Student: The target is a thioredoxin family protein from Actinomycetes.

Target sequence: MKVELLVVVDCPNEAPATALLRRALDELDLGRVEISTQVITDPAEAARINFLGSPSFFVNGLDLFGDPGRLPGISCRVYPTSFGAAGLPSLADLKSALQ

Starting minibinder: SEAERDEREFQRMLRLFKMWEEYIAKNGVDERSYRQIKKVYDVLKELAEKHPELKEKYPEYAEYKDKLKELKKELEAQ

Predicted structure:
């Protein structure tokens, strides 16, 4: 299981996303899993890997919240939550996707 | 258990395959969409090899290899 956090340069949500992902993994008894952080700067690379904006959560090369209707790009990503749109998914949604 | 997690992942990948199929049906196939739906199929294949019972439990999986072959032919014909 390869877990990657993909971000843009100076993403304000990088640290909160790392903390959220670490917490989700620990609560699922996946504390041994390392998080690799990748900074995406090239629009061609974003298109090739289907990077839908910052932050994104990849497991084994696929986005946990994959959405064919969203275009890849060097941009900020918005996640739906019960309290409206946010820069991060809820802990519950992240755990559900990782299960 | 690991087996239960792997089945949930298989189910999630089946849904994602269908989402990419619908996207391709509406928009046509291109390099990006083919790369993505093929990645999804490769995960399905790995899980089905690890857990052969999933092929019987989810019979729609059996059609996906041929669907990919047809999509590749369409892409190459462009």
């Amino acid at each position: 299981m390869k877990v990657e956090l993909l971000v843009v340069v100076d993403c304000p949500n990088e640290a909160p996303a790392t903390a959220l992902l670490r917490r989700a993994l620990d609560e699922l008894d996946l504390g041994r899993v390392e998080i690799s952080t990748q900074v995406i700067t090239d629009p061609a690379e974003a298109a090739r890997i289907n990077f839908l904006g910052s932050p994104s959560f990849f497991v084994n090369g696929l986005d946990l919240f994959g959405d064919p209707g969203r275009l890849p790009g060097i941009s900020c990503r918005v996640y739906p939550t019960s309290f409206g749109a946010a820069g991060l998914p809820s802990l519950a949604d992240l755990k559900s996707a990782l299960q | 258990s690991e087996a239960e997690r792997d089945e949930r992942e298989f189910q999630r990948m089946l849904r994602l395959f269908k989402m990419w199929e619908e996207y391709i049906a509406k928009n046509g196939v291109d390099e990006r969409s083919y790369r993505q739906i093929k990645k999804v199929y490769d995960v399905l294949k790995e899980l089905a090899e690890k857990h052969p019972e999933l092929k019987e439990k989810y019979p729609e999986y059996a059609e996906y290899k041929d669907k990919l072959k047809e999509l590749k032919k369409e892409l190459e014909a462009q």

All structures and outcomes here are computed rather than measured, with each substitution judged by how a model rates the predicted interface.

What does Y23→F do in the binder's first helix?

Tutor: Predicted binding is about the same. Y23 rests against the target's loop residue P68, and phenylalanine keeps that contact while also reaching G69. The hydroxyl seems dispensable. The starting design remains the running best.

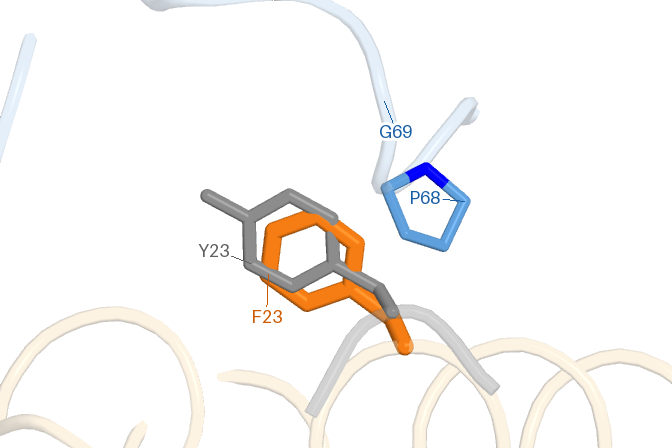
Y23→F beside target P68 and G69, with the old side chain gray, the new one orange and target residues blue. Each close-up shows one of several predicted models, with close polar atoms joined by dashes; the text counts only contacts that most of the models share.

Student: And M19→K, a turn earlier?

Tutor: It leaves predicted binding essentially unchanged, and is not kept. Both side chains lie against target P68, so lysine's flexible carbon chain can probably stand in for methionine.

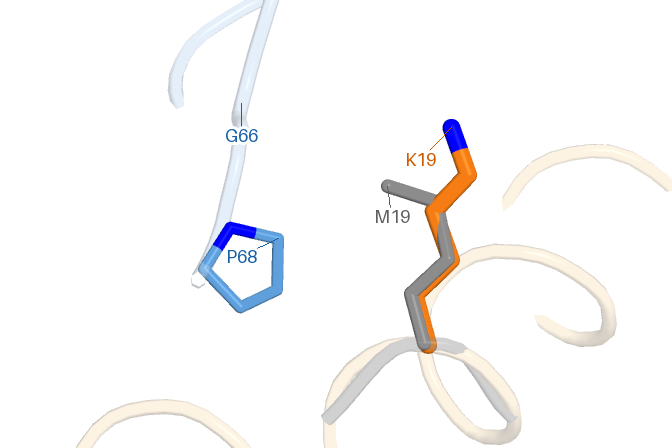
M19→K with target G66 and P68.

Student: What about its neighbour, W20→R?

Tutor: Predicted binding is much weaker. W20 also meets target P68, and with arginine the model finds no reliable placement for the binder. A flexible, charged side chain may be a poor replacement for a broad ring against proline.

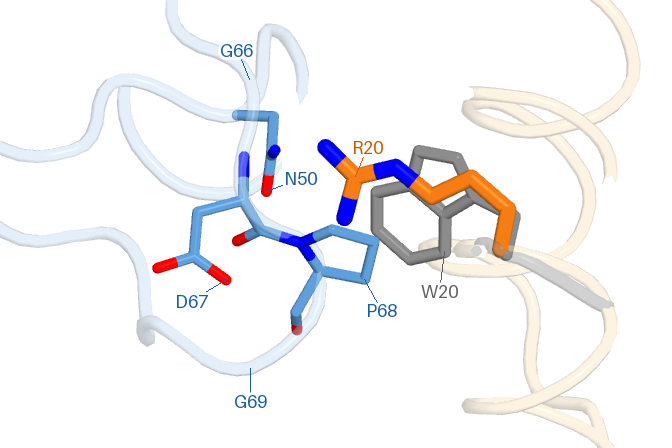
W20→R laid onto the earlier pose, with target N50 and G66 to G69.

Student: In the second helix, how does V43→A fare?

Tutor: There is no real change in predicted binding, so valine stays. Either residue only grazes target L62, which suggests that valine's extra methyl groups contribute little.

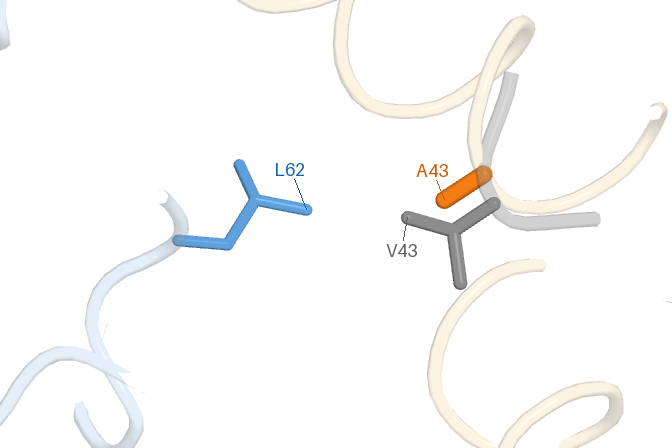
V43→A with target L62.

Student: What happens with Y23→V?

Tutor: Predicted binding weakens. Valine still touches target P68, and binder L16 now does too. Since phenylalanine is tolerated, the likely requirement is an aromatic ring, which covers proline better than a short, branched side chain.

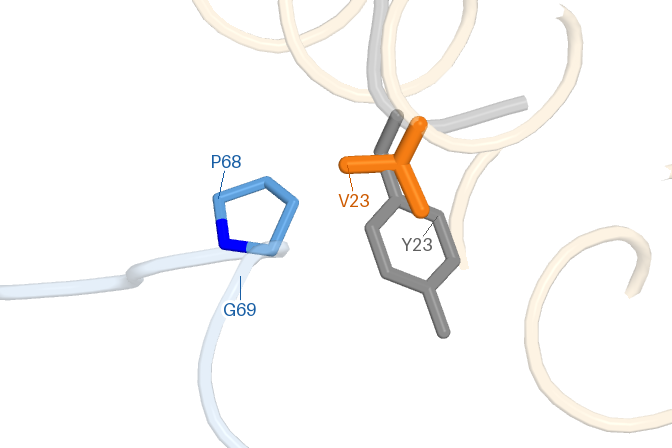
Y23→V with target P68 and G69.

Student: And R32→D, early in the second helix?

Tutor: That step gives far weaker predicted binding. R32 hydrogen-bonds to target N50 and lies against P72, whereas the aspartate variant has no dependable modelled pose. Aspartate is shorter, oppositely charged and unable to donate hydrogen bonds as arginine does.

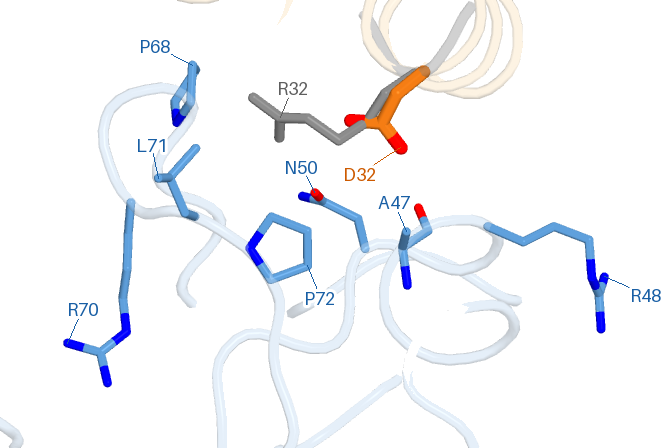
R32→D laid onto the earlier pose, with nearby target residues including N50 and P72.

Student: How does W20→Y compare?

Tutor: Predicted binding falls sharply. Tyrosine keeps the contact with target P68 and adds a hydrogen bond to N50, but binder V40 loses its contact with target L62. With arginine also unfavorable, the position seems to need tryptophan's particular size and shape.

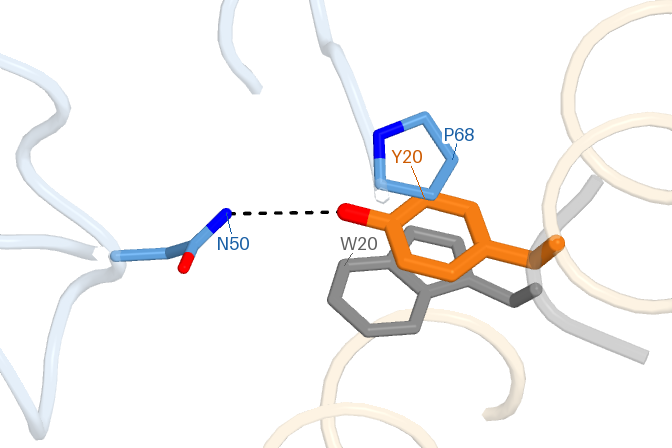
W20→Y with target N50 and P68.

Student: What does M19→Y do?

Tutor: It makes predicted binding weaker. Methionine sits against target P68, while tyrosine only brushes it. Given that lysine is tolerated, a slender, flexible chain may fit here better than a rigid ring.

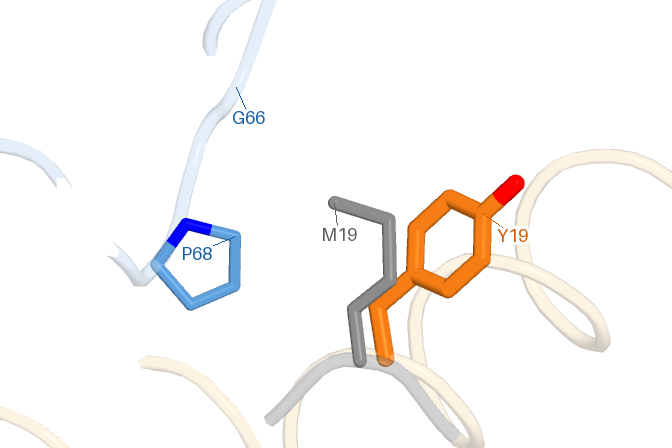
M19→Y with target G66 and P68.

Student: And R35→K in the second helix?

Tutor: The prediction is for weaker binding. R35 lies against R48 in a target helix, and lysine trades that contact for a hydrogen bond to R48's backbone. The charge is unchanged, so arginine's broad, flat end may be what matters.

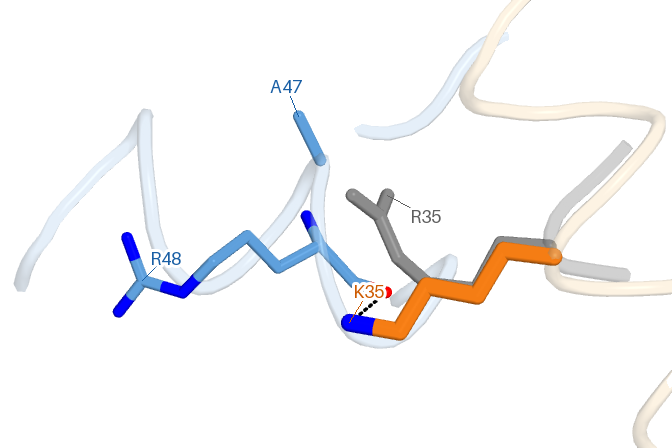
R35→K with target A47 and R48.

Student: What comes of V43→N?

Tutor: Predicted binding is stronger, and this becomes the running best. Asparagine still grazes target L62 and now also comes close to N60. Alanine made no difference, so an amide may suit this polar loop edge.

Binder R32 also gains hydrogen bonds to the backbone of target P68 and R70. Those appear with Y23→F and M19→Y too, so alone they cannot explain the gain.

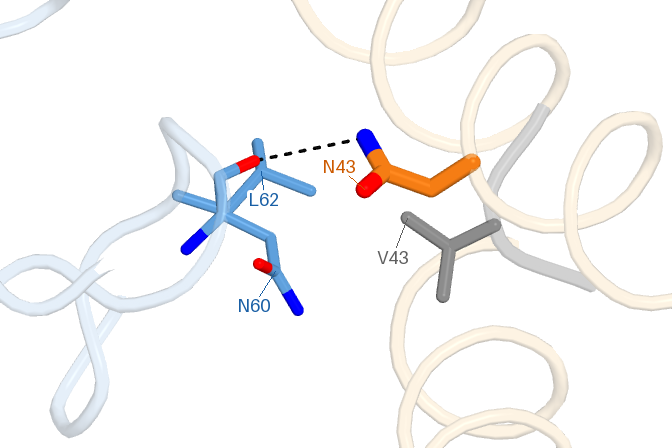
V43→N with target N60 and L62.

Student: With N43 in place, what about V40→A?

Tutor: This strengthens predicted binding, and A40 joins N43 in the running best. Valine presses against target L62, whereas alanine hardly reaches it. Elsewhere, binder R12 gains contacts with target V59 and L64, and M19 with G66, though Y23 loses G69. The smaller side chain may let the first helix settle differently against the target.

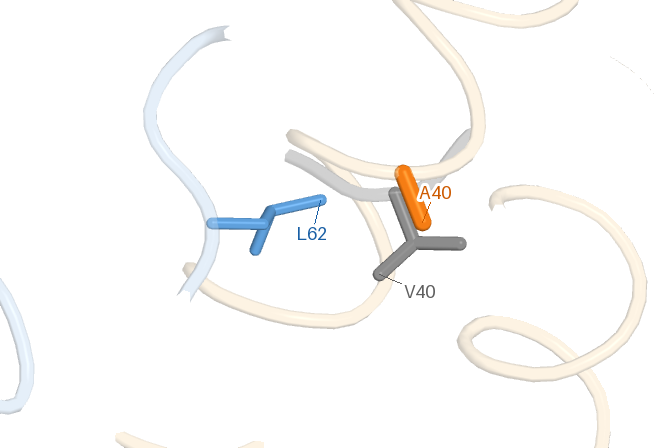
V40→A with target L62.

Student: How does Q36→M turn out, a turn earlier?

Tutor: Predicted binding is weaker than for the running best. Both residues contact target N50, but binder R12 loses target V59 and M19 loses G66. Glutamine's amide may be a better neighbour for asparagine, although no hydrogen bond between them is modelled.

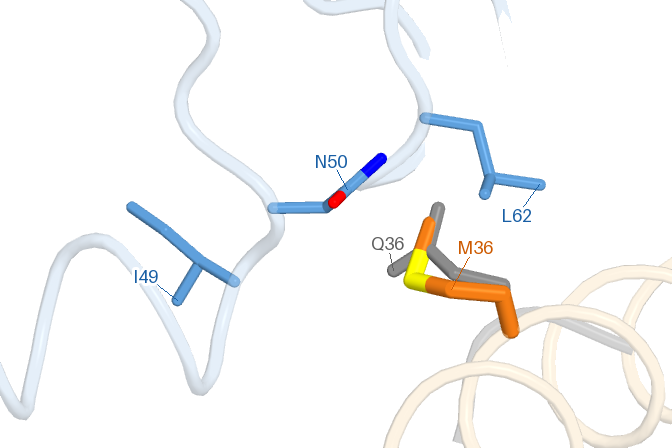
Q36→M with target I49, N50 and L62.

Student: And K39→W, in the same helix?

Tutor: Much weaker binding is predicted. K39 runs along target G61 and L62, and with tryptophan the model cannot settle on a binding arrangement. The rings may be too bulky so close to the loop's backbone.

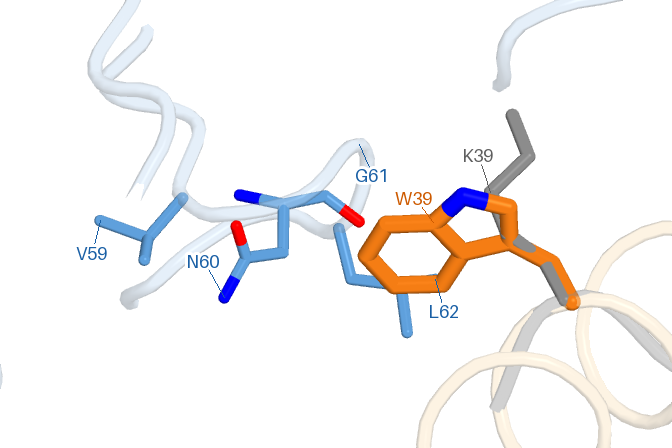
K39→W laid onto the earlier pose, with target V59 to L62.

Student: What about R32→E?

Tutor: Predicted binding drops steeply, again without a trustworthy pose. In the running best, R32 touches target P72 and hydrogen-bonds to N50 and the backbone of P68 and R70. Glutamate is longer than aspartate but shares its problem: a carboxylate cannot donate to backbone carbonyls and would probably be repelled by them.

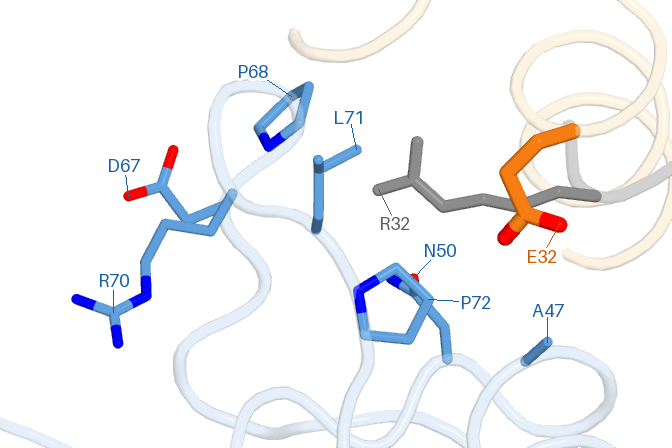
R32→E with nearby target residues including N50, P68, R70 and P72.

Student: What does K39→Y give?

Tutor: Far weaker predicted binding. Lysine's contacts with target G61 and L62 give way to a complex the model cannot place with any certainty. Both aromatic substitutions add bulk and remove a positive charge, and either change could be responsible.

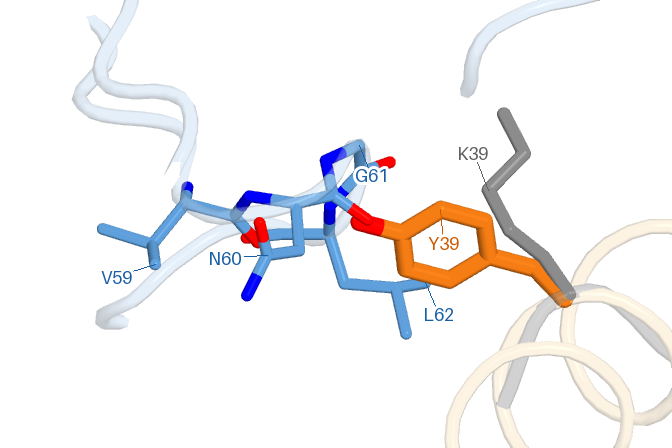
K39→Y laid onto the earlier pose, with target V59 to L62.

Student: And L16→I, in the first helix?

Tutor: Predicted binding becomes stronger, and the substitution is kept. Both residues sit against target L62, and binder M19 loses its contact with target G66, so the contacts do not explain the gain. Isoleucine's different branching may simply fit better.

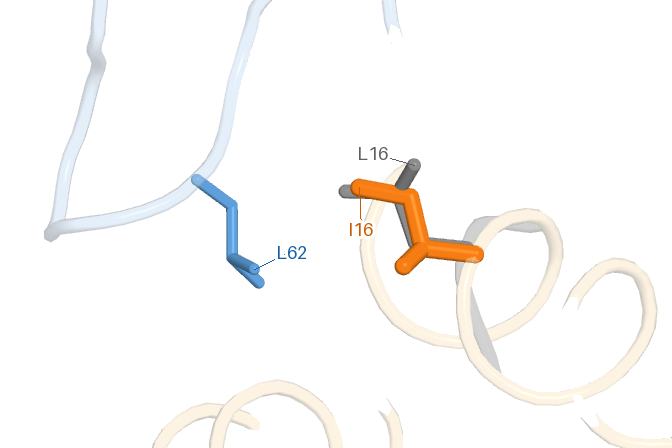
L16→I with target L62.

Student: Which design is best overall?

Tutor: The one carrying V43→N, V40→A and L16→I. Its predicted binding is much stronger than the starting design's, and its interface is modelled with confidence.

Final sequence: SEAERDEREFQRMLRIFKMWEEYIAKNGVDERSYRQIKKAYDNLKELAEKHPELKEKYPEYAEYKDKLKELKKELEAQ

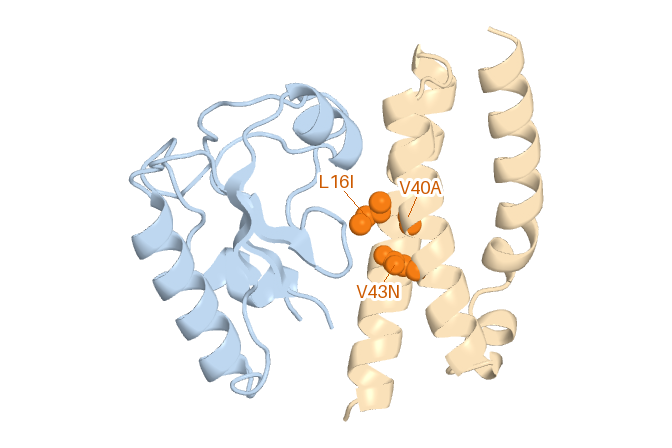
The final complex, with the target pale blue, the binder pale orange and side chains that differ from the start as orange spheres.

Student: So what does this target want from a binder?

Tutor: The predictions favor covering two exposed loop residues, P68 and L62, while offering hydrogen bonds to the backbone nearby. Around target P68, they favor tryptophan at binder position 20, an aromatic ring at 23 and a flexible chain at 19. Around target L62, they favor isoleucine at 16 and a small alanine at 40.

On the polar side, they favor binder R32 for target N50 and the P68 and R70 backbone, R35 against target R48, and Q36 beside N50. In the final model, binder K39 and N43 hydrogen-bond to the backbone of target G61 and N60. Binder E9 and R12 also bond to target N60 and the V59 backbone, though neither position is varied.

The changes most strongly disfavored are acidic residues at 32, aromatic rings at 39, and arginine or tyrosine at 20. Valine at 23, tyrosine at 19, lysine at 35 and methionine at 36 carry smaller predicted costs.